The starting design is a 70-residue minibinder with two helices, and the model cannot say with confidence how it sits on its target, the nucleoid-associated protein lmo2703.

Target sequence: MRGMGNMQGMMKQMQKMQKEMAKAQADLEAQEFTGTAGGGMVTVKATGKRVITDVVINEEVVDPEDIEMLQDLVLAATNDVLKQIEDTTSQTMGKFTQGLNIPGM

Starting binder: SGNAMADFAIPRMMLTALGIAVLKMWLDNVPDEDISEKDKKKKQKELRKQIKENEKLLKKIKRDYKEAIA

This is the structural model for those sequences.
Amino acid sequence: MRGMGNMQGMMKQMQKMQKEMAKAQADLEAQEFTGTAGGGMVTVKATGKRVITDVVINEEVVDPEDIEMLQDLVLAATNDVLKQIEDTTSQTMGKFTQGLNIPGM
Amino acid sequence: SGNAMADFAIPRMMLTALGIAVLKMWLDNVPDEDISEKDKKKKQKELRKQIKENEKLLKKIKRDYKEAIA
């Protein structure tokens, strides 16, 4: 009985959180991230949807006799951008989980 | 798990499902409230509307999640 006011307040807070999560997801999905390797010799750009949108390679690292170096730099830049997306996602989600009031606690 | 849609989908589904459960529990308790029968029927109608809206949202999040991991 007395919990009816708590239910209304709880629902309002949960609806606010739903809207905030939906916005945070949309913003993250639209955000562009840039990963680099070799001091900027390779640059990989991606969105928060983890769609690669650009790869830029400096000619200085393009050597037919050392393809392995180029492969390593592309791998590193790609992992760098994916790490940035993961870190930003975790930081954003941390804001919601840290402030979440779980009913019954 | 490989993109933002997947990362947000599970928490959003859980929060939406919890909201539906709370609304259903509230709906079940309306007959016991100290208000007029007319006001009980009005509140029940509003709660059923909110449940339906949240059920649609849950289905959309589930569909979007399935597409993101396909």

All structures and effects described here come from structure prediction rather than measurement, and real binding may differ. Each round makes a mutation in the parent sequence, meaning the best design so far, and is judged against it.

Round 1 is F8→Y, which adds a hydroxyl to an aromatic ring in the binder's first helix. With the pose unsettled, the phenylalanine has no assignable partners. Computed binding goes down, and F8 stays. The tyrosine variant is not reliably placed either, so we can only suggest that a polar tip suits this position poorly.

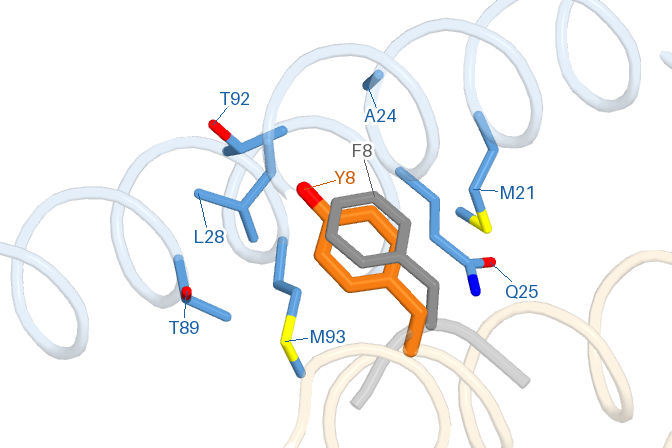
Binder F8→Y with target residues including M21, Q25 and M93, where, as in every close-up, the old side chain is gray, the new one orange and the target's residues blue. Here and below, any dashes link polar atoms that lie close in one sampled model; the description keeps to bonds found in a majority of the models.

Round 2, N3→E, puts a negative charge in the loop at the binder's N terminus, where the asparagine's contacts are unknown. The modelled interaction is about as strong as before, and the mutation is not kept. The pose remains uncertain, leaving no contacts to interpret.

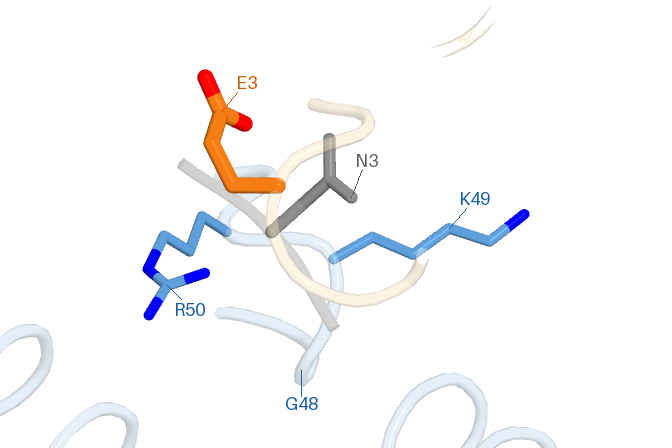
Binder N3→E with target G48, K49 and R50.

Round 3 moves to the binder's second helix with N54→K, replacing a neutral amide, again without known partners, by a long, positive side chain. The modelled interaction gets weaker, so asparagine remains. Either length or charge could be responsible, and without a dependable pose we cannot tell which.

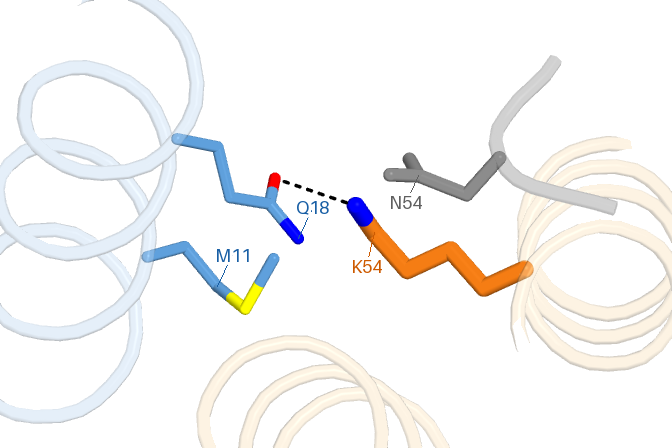
Binder N54→K with target M11 and Q18.

In round 4, L15→A trims a leucine in the binder's first helix to a methyl group. What the leucine touches cannot be read from the starting model. Computed binding falls, and leucine is retained. The variant also lacks a clear placement, but the loss of nonpolar surface available for burial is a plausible cause.

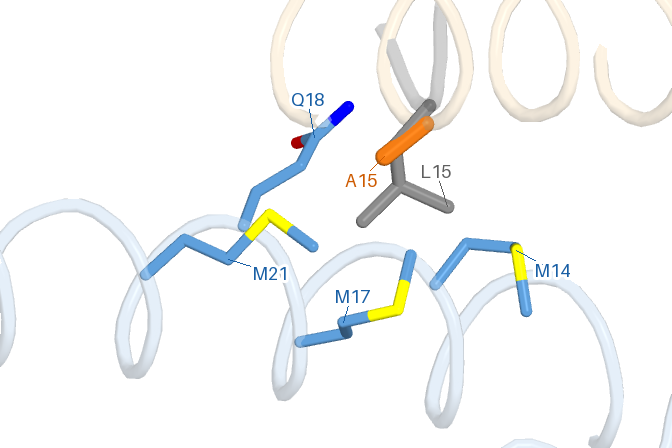
Binder L15→A with target M14, M17, Q18 and M21.

Round 5 returns to the binder's unplaced N-terminal loop with N3→D, which adds a negative charge while nearly preserving shape. There is no real change in computed binding, and the parent sequence stands. Neither acidic residue at this position settles the pose.

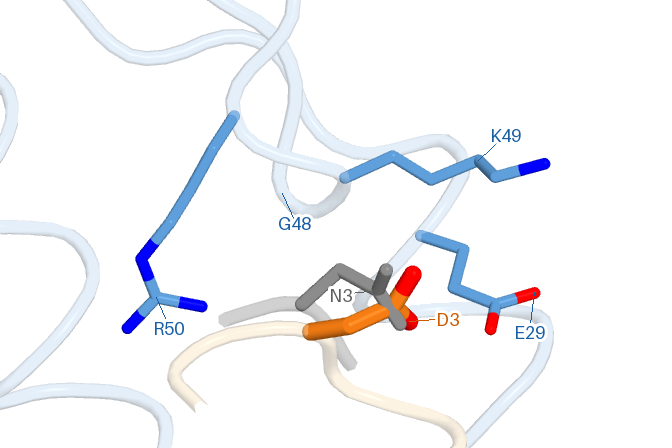
Binder N3→D with target E29, G48, K49 and R50.

Round 6 is G19→I, in the binder's first helix. The glycine has no side chain and no established contacts. The modelled interaction gets much stronger, and I19 enters the parent sequence.

The binder now has a defined pose, with the isoleucine nestled against target M11, M14, Q15 and Q18. Notice the spacing: residues three or four apart share a face of a helix, so these form one continuous patch. A branched hydrocarbon can cover both the methionines and the methylene groups of the glutamines, which glycine cannot do. That burial probably explains the gain, and replacing a flexible glycine may also steady the binder's helix.

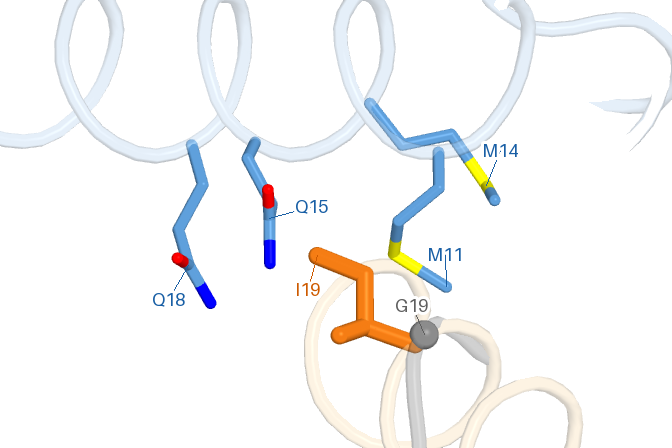
Binder G19→I with target M11, M14, Q15 and Q18.

Round 7 tries N3→E again, now alongside I19. In this background the binder's asparagine just grazes target R50. Computed binding holds about level, and N3 is kept. The glutamate also only brushes R50. Opposite charges need not form a salt bridge simply because they are near each other, and on a loop they may remain largely surrounded by water.

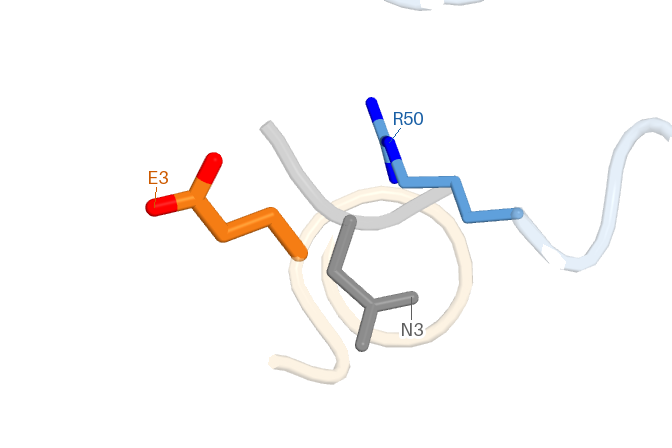
Binder N3→E with target R50.

Round 8, A9→L, enlarges a residue of the binder's first helix that has no consistent contact with the target. Computed binding goes up sharply, and the parent sequence now carries both L9 and I19.

The leucine itself makes only glancing contact with target Q25, too little to explain the result directly. Other contacts do change. The backbones of binder N3 and A4 gain hydrogen bonds to target E86, and A4 settles against target T89. Meanwhile, binder G2 loses its backbone hydrogen bond to target R50, and binder D7 and F8 leave target T89 and A24, respectively. A reasonable inference is that leucine favors a better seating of the binder's N-terminal end. When a large effect comes with little local contact, look at the rest of the interface.

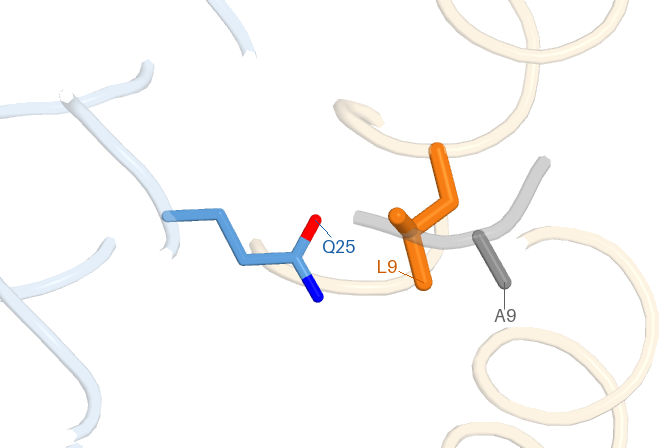
Binder A9→L with target Q25.

Round 9 is L15→P. In the parent sequence, this binder leucine rests against M14, M17 and Q18 on a target helix and I102 on a target loop. The modelled interaction becomes far weaker, and the mutation is dropped. The model can no longer place the binder reliably. Proline lacks the amide hydrogen needed for a helical hydrogen bond and cannot reach as far as leucine, so it probably disturbs the helix and removes packing at once.

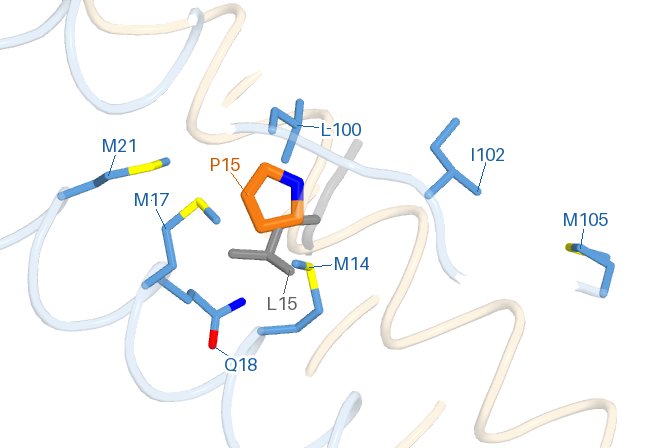
Binder L15→P with target residues including M14, M17, Q18 and I102.

Round 10 changes the binder's own methionine 14, with M14→S. This first-helix residue only skims target L100. Computed binding is essentially unmoved, and the methionine stays. Serine makes no lasting target contact, but there was apparently little to lose. Adjacent positions on a helix point about 100 degrees apart, which helps explain how binder position 14 can tolerate shortening when position 15 does not.

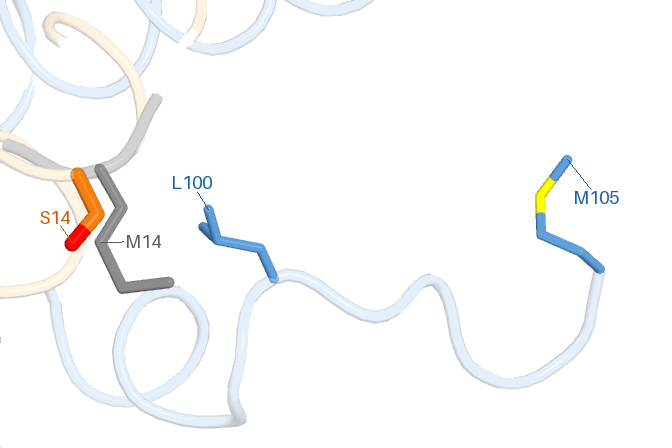
Binder M14→S with target L100 and M105.

Round 11, L15→I, swaps the binder leucine that contacts target M14, M17, Q18 and I102 for its isomer. The modelled interaction neither gains nor loses appreciably, so the parent sequence keeps leucine. Isoleucine meets the same target residues. Nonpolar bulk seems to matter more here than where the side chain branches.

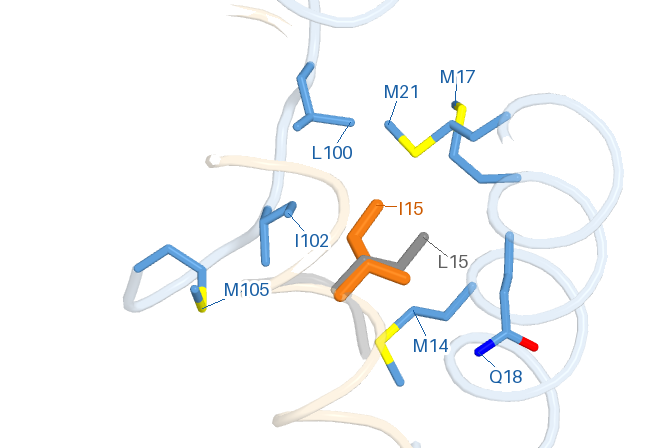
Binder L15→I with target residues including M14, M17, Q18 and I102.

In round 12 the mutation is F8→H. The binder's phenylalanine lies against target M21, Q25, M93 and F96, bridging helical stretches far apart in sequence. Computed binding drops steeply, and F8 is retained.

Of those partners, histidine keeps only M93. Binder M5 also loses its packing with target M93, as does binder P11 with target M21, and a new hydrogen bond from binder T16 to target Q18 does not make up the difference. Histidine is smaller and more polar than phenylalanine, while the tyrosine of round 1 is larger and also more polar. Together they suggest that this mostly oily site prefers a wholly nonpolar ring, although the tyrosine result comes from an uncertain pose.

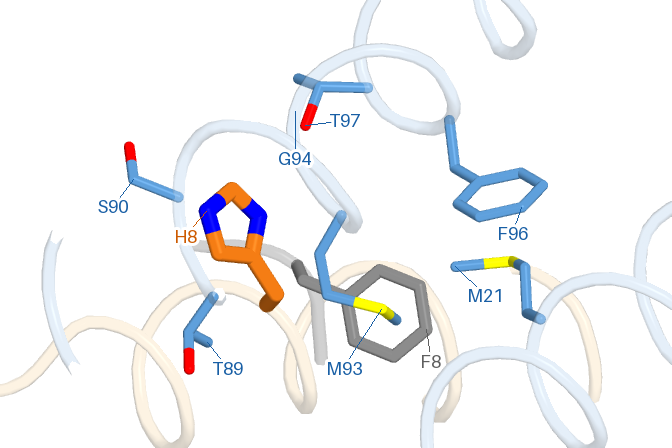
Binder F8→H with target residues including M21, M93 and F96.

Round 13 tests D64→Q in the binder's second helix. The aspartate hydrogen-bonds to target Q25 but sits close to another negative charge, target E29. The strength of the modelled interaction hardly changes, and D64 remains. Glutamine preserves the hydrogen bond and removes the like-charge pairing, and binder P11 picks up contact with target T97. Perhaps the repulsion is mild to begin with, as it often is when water screens the charges.

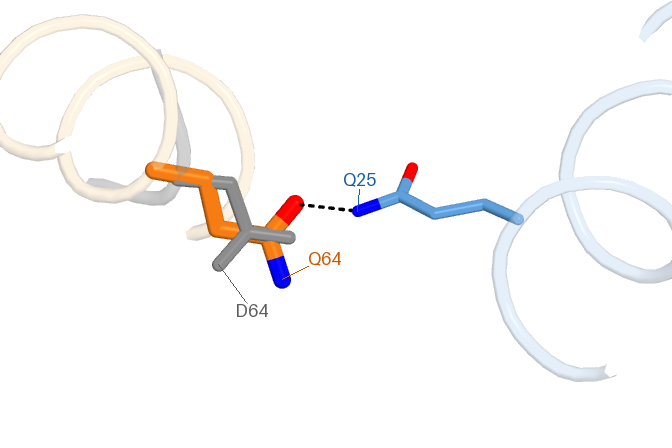
Binder D64→Q with target Q25.

Round 14 is L9→Y, at the binder leucine that lightly touches target Q25. Computed binding goes down, so L9 stays. Tyrosine both hydrogen-bonds to Q25 and lies against it, but the pose shifts. Binder F8 gains target T89 and T92, and binder P11 gains target M93, while binder N3 and A4 lose their backbone hydrogen bonds to target E86 and A4 leaves target S90. The larger ring may be undoing the seating that came with leucine. Better contacts at the mutated residue do not guarantee a better interface overall.

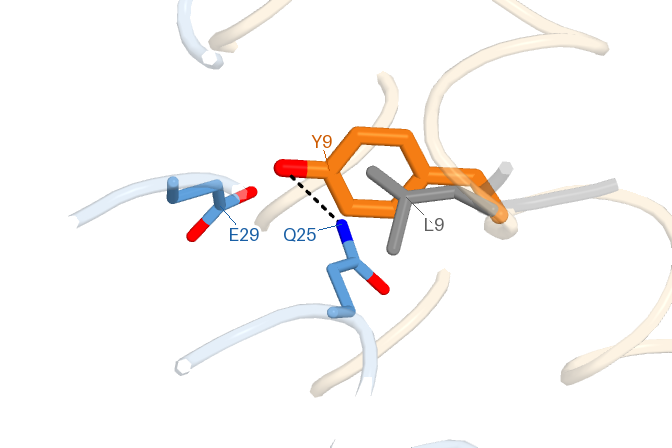
Binder L9→Y with target Q25 and E29, the old binder superimposed on the new pose.

Round 15, L23→E, introduces a charge where a leucine of the binder's first helix leans on target M11. Computed binding comes out much the same, and the mutation is not carried forward. Glutamate still rests on M11, presumably using its methylene groups while the carboxylate faces water. The backbone hydrogen bond from binder N3 to target E86 disappears, which cautions us against crediting that one bond for the effects of mutating binder position 9.

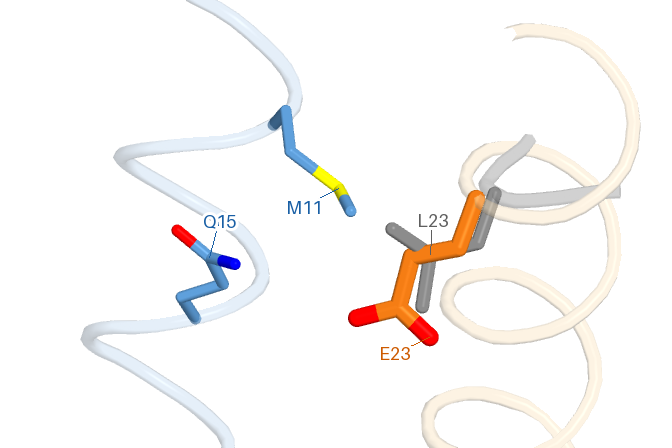
Binder L23→E with target M11 and Q15.

Round 16 is L15→M, placing a flexible, unbranched side chain where the binder's leucine meets target M14, M17, Q18 and I102. The modelled interaction stays at roughly the same strength, and leucine is kept. Methionine holds target M14, M17 and I102 but not Q18, and binder P11 loses contact with target M21. As with isoleucine, covering the nonpolar partners appears to be enough.

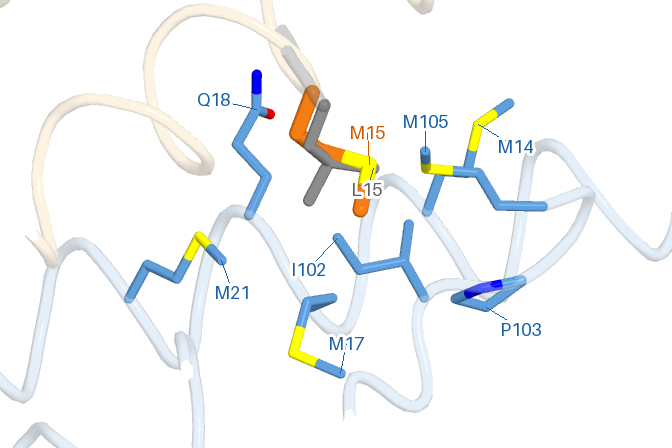
Binder L15→M with target residues including M14, M17, Q18 and I102.

The best design of the series is therefore A9→L/G19→I. Its computed binding is far stronger than that of the starting design, and its interface is predicted with confidence.

Final binder: SGNAMADFLIPRMMLTALIIAVLKMWLDNVPDEDISEKDKKKKQKELRKQIKENEKLLKKIKRDYKEAIA

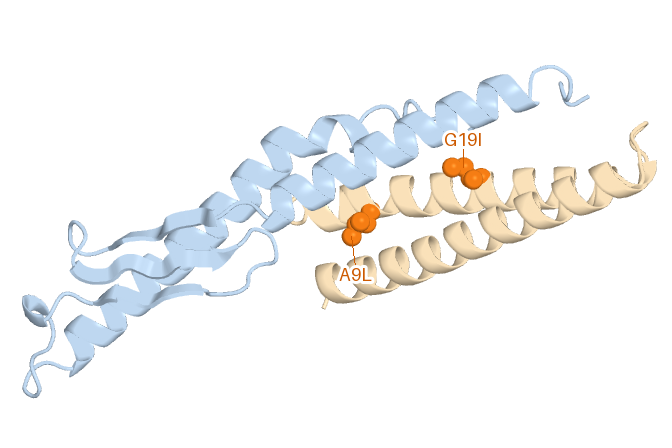
The whole final complex, with the target pale blue, the binder pale orange and the side chains changed by A9→L/G19→I as orange spheres.

What does this target want from a binder? The predictions favor a helix with a long nonpolar face laid along the target's methionine-rich surface. At one end, binder position 8 does best with phenylalanine, among target M21, M93 and F96. In the middle, binder position 15 calls for a sizeable hydrophobic side chain, with leucine, isoleucine and methionine about equal. A turn further on, binder position 19 strongly favors isoleucine over glycine, against target M11 and M14. Binder L18, V22, M25 and W26 continue this face toward target M7, though their individual contributions are untested.

Around that core, the predictions favor leucine over alanine or tyrosine at binder position 9, apparently for how it seats the N-terminal end near target E86 and T89. From the binder's second helix, N54 hydrogen-bonds to target Q18, and either aspartate or glutamine at position 64 does so to target Q25. Binder positions 3, 14 and 23 tolerate the substitutions tried. The changes that lower computed binding, and so are best avoided, are a more polar ring at binder position 8, alanine or proline at 15, lysine at 54, and a tyrosine at 9 that gains local contacts while shifting the whole pose.